The target is a tyrosine-type recombinase/integrase from Enterobacteriaceae.

Target sequence: MAKADHVTLLEFMWIHNKLNESSTTWADLWIALFMLKAECKRVICIKYSDIENNLLHLSATPKFAKRIVKLNDVVCNLIQRRKERYPDDIYVFQSKSNRVKGNVKPVTATAMNMALKEAAKHITGKNVSMKSALNIIGSGARKSAYPRFCVR

Starting binder sequence: SEEKIEAVFESVEKKIEEELGVSEEDAKELVEKLREAYEEAEDFEEFVKDAEKEFDEFIEEKHPDFEEDASTDEVFVEIVMGIKFLFQSLNQ

Modelled complex:
Amino acid sequence: MAKADHVTLLEFMWIHNKLNESSTTWADLWIALFMLKAECKRVICIKYSDIENNLLHLSATPKFAKRIVKLNDVVCNLIQRRKERYPDDIYVFQSKSNRVKGNVKPVTATAMNMALKEAAKHITGKNVSMKSALNIIGSGARKSAYPRFCVR
Amino acid sequence: SEEKIEAVFESVEKKIEEELGVSEEDAKELVEKLREAYEEAEDFEEFVKDAEKEFDEFIEEKHPDFEEDASTDEVFVEIVMGIKFLFQSLNQ
């Protein structure tokens, strides 16, 4: 897949709202990607057991160093709400697809990116994917007089 | 549900004061504008658009040297996600 385009903060929130109409799982994952600023594949695989005292423990892999991420209120609240709704889930973003046939698996990046493409369809012409949550056009976009190419 | 609305905006005011490092007076000023945007908006998408405009103007006025700061984007999302709860509660 081509590199994800940057989205504006408005587009980010409008996409969240659209996802929430069809799946709170996708809407919550979209928020978590933005708030956690961690590698998308690691966020997808978060387990409730990785969280203690509002700290998310991302174990080291051959590709990524160990990280500990402090959770803000938004992420804490979405995790709590999802645990209350799905008390037997192991993954925060666990798949409910019939294709997993009752196996305990997280959602997939492919499924999320398909959901994002559909949600973004009438919001922006940009190529939106999970990585777009890490590439928000920030406060510079709020100050439209300062184009991104002027940053140092 | 007026009590719920008040509780949400009180929480937002605190978050603005703490996360942006502004005075209680300035935080109340922004909250008043956000509350007006909430009351005038027909839906969440309209609210977010108006709220971002108010938030941007507030940052420009109170933090004029801000060029890039991912933390202000995070604060904005925190604020609107808190207020989004009110749109989910409204069955109008």

Nothing here was measured in an experiment: all structures and effects on binding are computational predictions.

Round 1 makes p.Glu45Gln + p.Phe55Tyr in the binder's third helix. Glu45 rests against target Trp14, with a backbone hydrogen bond to it, while Phe55 grazes target Arg142. Is the variant likely to gain or lose affinity?

Prediction: Likely neither; affinity probably holds, and the start remains the running best. Gln45 keeps both Trp14 interactions, which apparently need no negative charge. Tyr55 makes no steady contact.

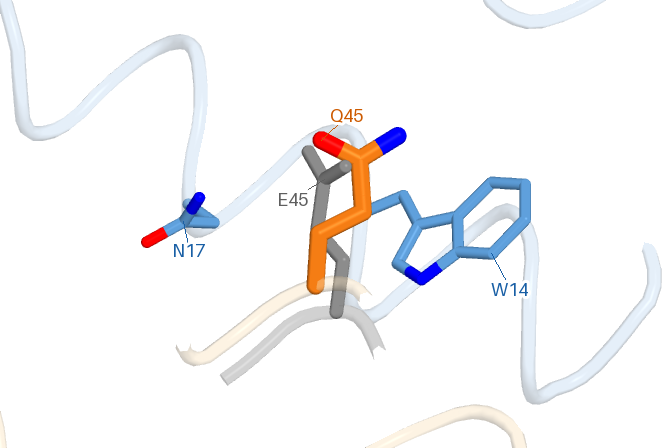
The binder's p.Glu45Gln near target Trp14 and Asn17, with the old side chain gray, the new one orange and target residues blue. Throughout, dashed lines are the polar contacts of just the one model drawn; the text goes by what most predictions agree on, which may be fewer bonds.

Round 2 tries p.Val48Ala + p.Phe66Tyr. Val48, in helix 3, nestles against target Leu10 and Met13; Phe66, in helix 4, has no lasting contact. How would this alter engagement with the target?

Prediction: It weakens engagement, and the pair is dropped. Ala48 only skims target Leu10 and Trp14, and Tyr66 brushes target Lys143. Binder Lys84 trades its hydrogen bond to target His16 for contact with Asn17. Reduced hydrophobic packing may contribute, though neither change is tested alone.

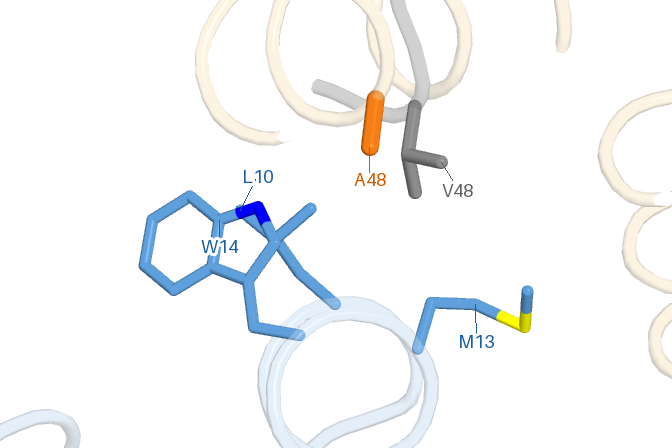
The p.Val48Ala change beside target Leu10, Met13 and Trp14.

Round 3 combines p.Phe66Tyr + p.Val77Ala. Phe66 has no steady partner, while Val77, in helix 5, sits against target Met13, Phe34 and Met35. Should we expect the variant to keep, gain or lose binding?

Prediction: Likely to lose a great deal, with no reliable bound arrangement emerging. Alanine may leave a gap among those hydrophobic side chains.

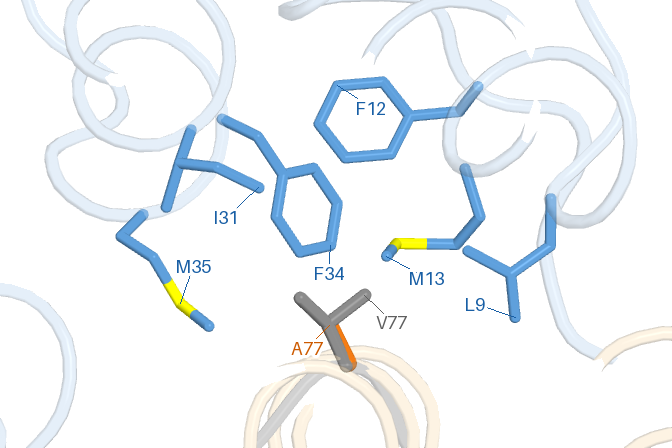
The p.Val77Ala variant laid onto the earlier design's pose, near target Met13, Phe34 and Met35.

Round 4 introduces p.Phe44Tyr + p.Met81Leu. Phe44, in helix 3, touches target Met13 and Asn17; Met81, in helix 5, touches target Met13, His16, Ile31 and Val74. Is affinity likely to rise or fall?

Prediction: Likely to rise, making this the running best. The binder shifts, with Tyr44 against Asn17 and Leu81 against Met13 and Ile31. Binder Val48 reaches target Trp14 and binder Glu52 hydrogen-bonds to target Ser139, although binder Lys84 leaves His16 and binder Glu78 nears the like-charged target Asp73. The new seating may fit better overall, but the credit cannot be divided between the changes.

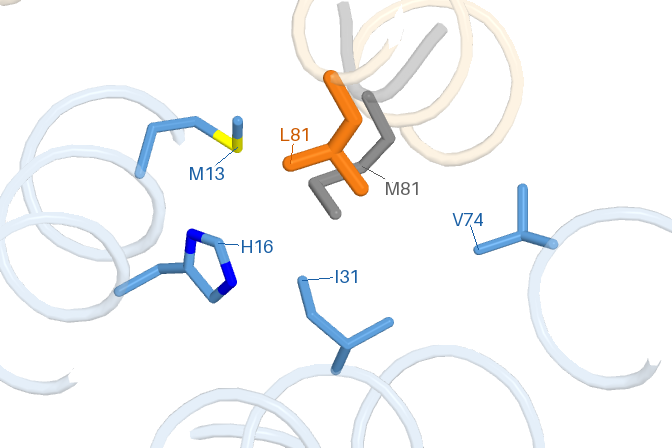
The p.Met81Leu change among target Met13, His16, Ile31 and Val74.

Round 5 adds p.Ile59Val + p.Phe66Tyr to that design. Ile59, in helix 3, just reaches target Arg142, and Phe66 has no steady contact. What happens to engagement?

Prediction: It stays about the same, so neither change is kept. Val59 lies against Arg142 and Tyr66 grazes it, evidently to little effect. Tyr66 is tolerated here, which points toward its partner changes in rounds 2 and 3.

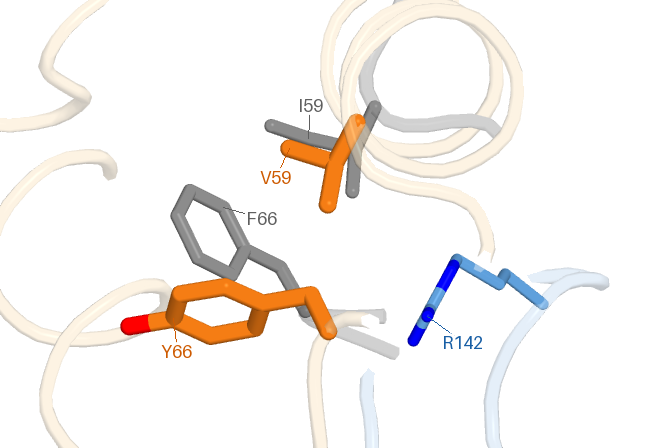
The p.Ile59Val + p.Phe66Tyr changes near target Arg142.

Round 6 tests p.Glu45Ser + p.Val77Phe. Glu45 holds target Trp14, and Val77 now contacts target Phe12, Met13, Phe34 and Met35. Will binding be kept, gained or lost?

Prediction: Likely a large loss, with no dependable placement of the binder. An aromatic ring may be too bulky for valine's niche, and serine may also give up packing on Trp14.

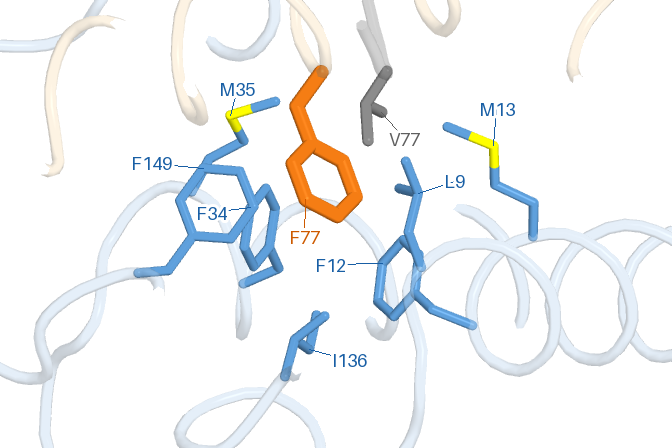
The p.Val77Phe change with target Phe12, Met13, Phe34 and Met35.

Round 7 pairs p.Glu52Val + p.Val77Tyr. Glu52, in helix 3, hydrogen-bonds to target Ser139, and Val77 occupies the same hydrophobic niche. Is a gain or a loss of affinity more likely?

Prediction: A large loss, again without a trustworthy pose. Valine's side chain cannot replace Glu52's hydrogen bond. Smaller and larger residues at 77 have both fared badly, suggesting a close size requirement, though each came with another change.

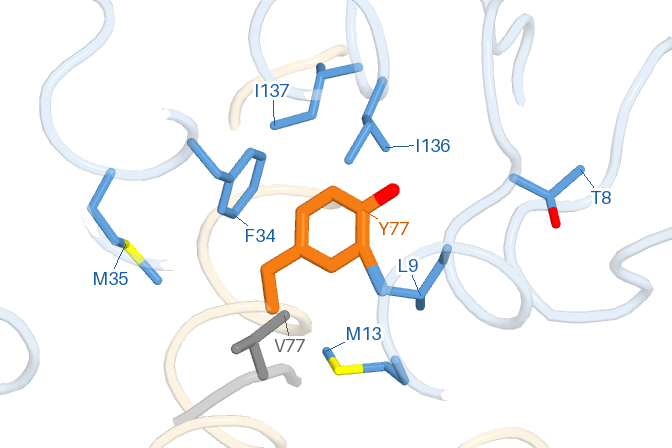
The p.Val77Tyr change with target Leu9, Met13, Phe34 and Met35.

Round 8 makes p.Tyr44Gln + p.Asp56Gln, both in helix 3. Tyr44 leans on target Asn17, and Asp56 forms a salt bridge with target Arg142. How would engagement respond?

Prediction: It weakens greatly. Gln44 hardly reaches Asn17, Gln56 has no steady contact, and binder Lys49 slips off target Leu10. Losing the ring, the charge pair or both could be responsible.

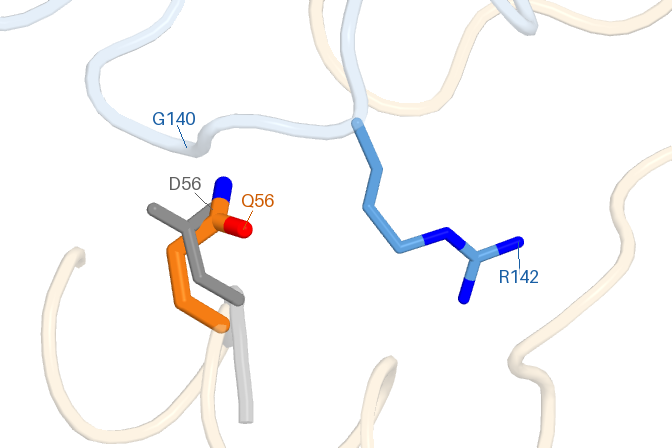
The p.Asp56Gln change near target Gly140 and Arg142.

Round 9 tries p.Lys49His + p.Glu67Tyr. Lys49, in helix 3, lies against target Leu10; Glu67, in helix 4, has no regular partner. Would you expect binding to hold, improve or decline?

Prediction: Likely to decline. His49 only brushes target Leu10 and Trp14, and Tyr67 finds no steady contact. Histidine may cover this nonpolar surface less well than lysine's long carbon chain.

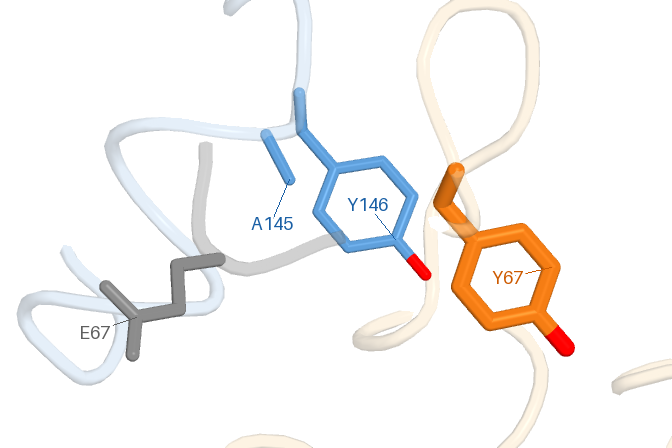
The p.Glu67Tyr change near target Ala145 and Tyr146, with the old binder laid onto the new pose.

Round 10 brings p.Tyr44Thr + p.Thr72Trp. Tyr44 contacts target Asn17, while Thr72, in helix 5, hydrogen-bonds to target Arg142. Is the variant likely to gain or lose affinity?

Prediction: Likely to lose much of it, and its position on the target becomes uncertain. As in round 8, position 44 may miss its aromatic ring; bulky tryptophan could also disrupt the contact with Arg142.

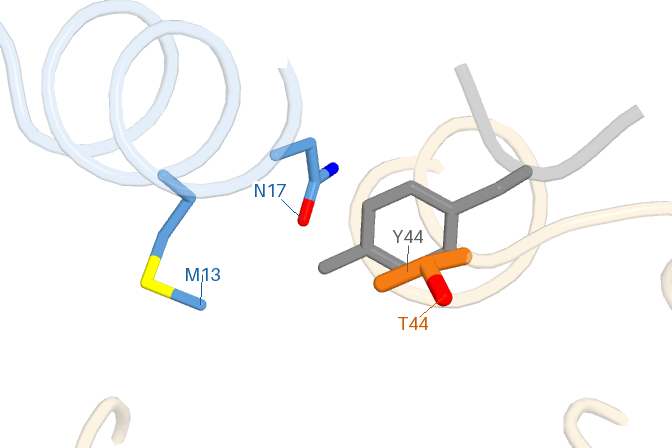
The p.Tyr44Thr change near target Met13 and Asn17.

Round 11 tests p.Glu67Asp + p.Val80Leu. Glu67 has no steady contact, and Val80, in helix 5, touches target Met13. What does this do to engagement?

Prediction: It weakens sharply. Leu80 still touches Met13 and Asp67 remains unengaged. Binder Glu45 gains a hydrogen bond to target Asn17, but binder Tyr44, Glu52 and Asp56 lose their respective links to target Asn17, Ser139 and Arg142. The larger leucine may nudge helix 3 out of place.

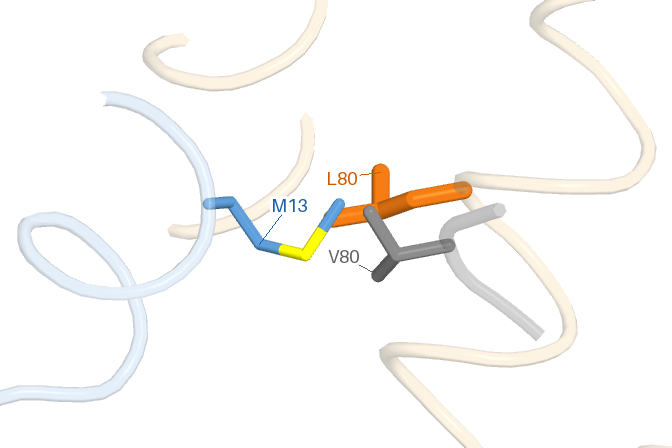
The p.Val80Leu change beside target Met13.

Round 12 combines p.Val48Ala + p.Glu67Ser. Val48 now meets target Leu10, Met13 and Trp14, while Glu67 has no lasting partner. Is binding expected to be kept, gained or lost?

Prediction: Likely kept, and the round 4 design remains the running best. Ala48 only skims Leu10 and Trp14, Ser67 makes no steady contact, and binder Lys84 regains its hydrogen bond to target His16. That bond might offset the lost packing; compared with round 2, alanine's cost seems to depend on context.

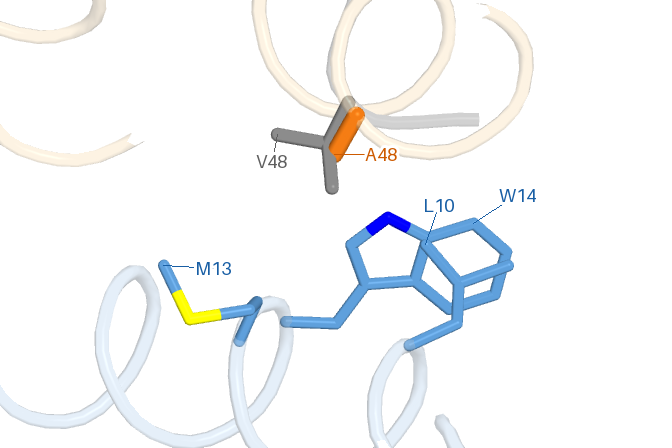
The p.Val48Ala change near target Leu10, Met13 and Trp14.

Round 13 introduces p.Lys49Phe + p.Ser71Gly. Lys49 touches target Leu10, and Ser71, in helix 5, has no steady contact. Which way is affinity likely to move?

Prediction: Upward, and both changes join the running best. Phe49 contacts target Leu10, Trp14, Phe149 and Arg152, while Gly71 remains unengaged. Binder Glu46 also meets Phe149, and binder Asp43 and Asp50 form salt bridges with target Arg148 and Arg152, respectively. The Glu52 hydrogen bond to target Ser139 and the Asp56 bridge to target Arg142 disappear. The ring plausibly joins two target surfaces through hydrophobic and aromatic packing, though glycine may contribute.

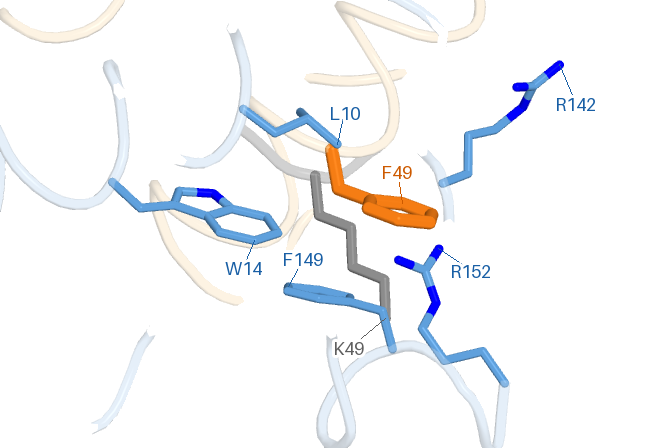
The p.Lys49Phe change among target Leu10, Trp14, Phe149 and Arg152.

Round 14 makes p.Glu18Lys + p.Phe49Lys. Glu18, in helix 1, has no steady contact; Phe49 spans target Leu10, Trp14, Phe149 and Arg152. How would engagement change?

Prediction: It weakens, so Phe49 stays. Lys18 finds no partner, Lys49 retains only Leu10, and the binder shifts. Its Asp56 recovers target Arg142, but its Asp43, Glu46 and Val48 lose target Arg148, Phe149 and Trp14, respectively. Since Gly71 is still present, this supports Phe49 as the main source of the previous gain, although Lys18 clouds the comparison.

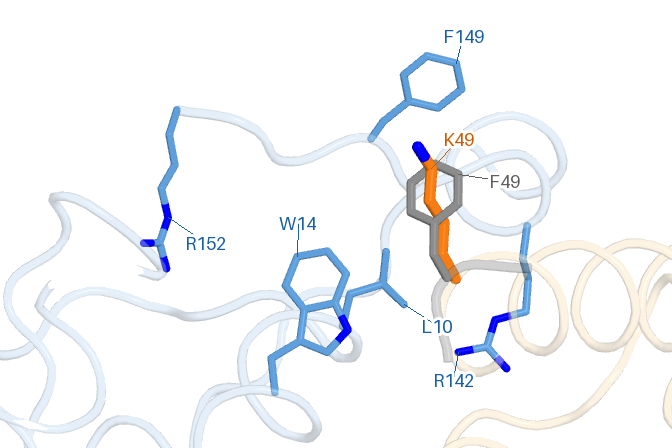
The p.Phe49Lys change among target Leu10, Trp14, Phe149 and Arg152.

Round 15 applies p.Glu45Gln + p.Phe55Tyr to the running best. Glu45 holds target Trp14 and now hydrogen-bonds to target Asn17, while Phe55 has no steady contact. Should binding hold, grow or fade?

Prediction: Likely to fade, so the pair is dropped. Gln45 keeps Trp14 but loses Asn17, and Tyr55 stays unengaged. Binder Val48 gains target Leu10, but binder Asp43 loses target Arg148, and binder Glu46 and Phe49 leave target Phe149. A pair that was harmless in round 1 may now disturb contacts that the start lacked.

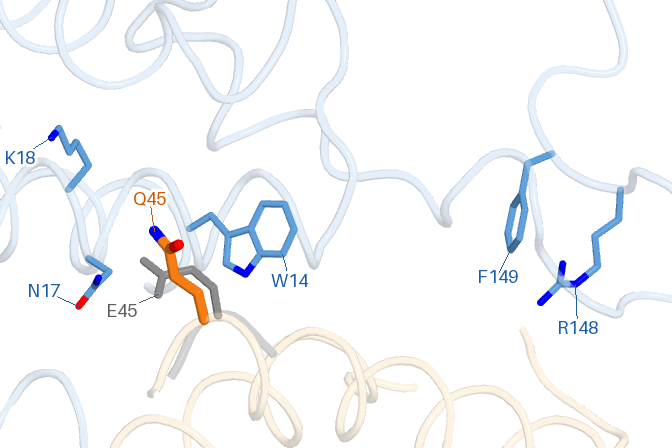
The p.Glu45Gln change near target Trp14, Asn17, Arg148 and Phe149.

The best design overall comes from round 13 and carries p.Phe44Tyr + p.Lys49Phe + p.Ser71Gly + p.Met81Leu. It is predicted to bind far better than the start, with a confidently modelled interface.

Final binder sequence: SEEKIEAVFESVEKKIEEELGVSEEDAKELVEKLREAYEEAEDYEEFVFDAEKEFDEFIEEKHPDFEEDAGTDEVFVEIVLGIKFLFQSLNQ

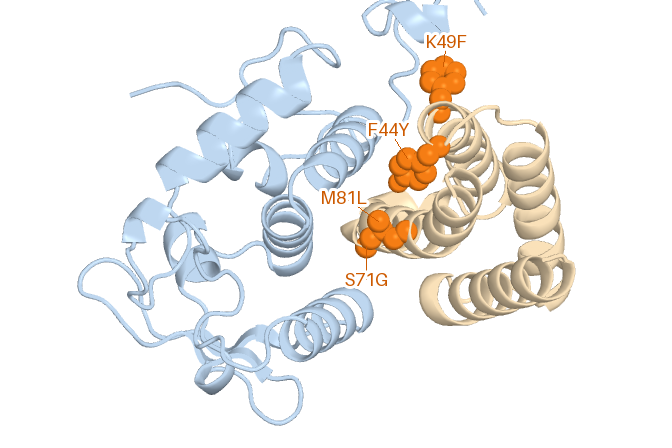
The final complex, with the target pale blue, the binder pale orange and side chains that differ from the start as orange spheres.

For this target, the predictions favor a hydrophobic center supplied by binder helices 3 and 5. In helix 5, that means valine at 77 against target Phe12, Met13, Phe34 and Met35, with compact Val80 and Leu81 around target Met13. In helix 3, they favor aromatic rings at 44, beside target Asn17, and at 49, between target Leu10, Trp14, Phe149 and Arg152, with glutamate at 45 engaging target Trp14 and Asn17.

Complementary charges complete the modelled interface: binder Asp43, Asp50 and Glu74 pair with target Arg148, Arg152 and Lys37, respectively, and binder Lys15 with target Asp73, though none was tested alone. With the caveat that every change came paired, the predictions discourage shrinking or enlarging residue 77, enlarging 80, removing the ring at 44, or placing lysine or histidine at 49.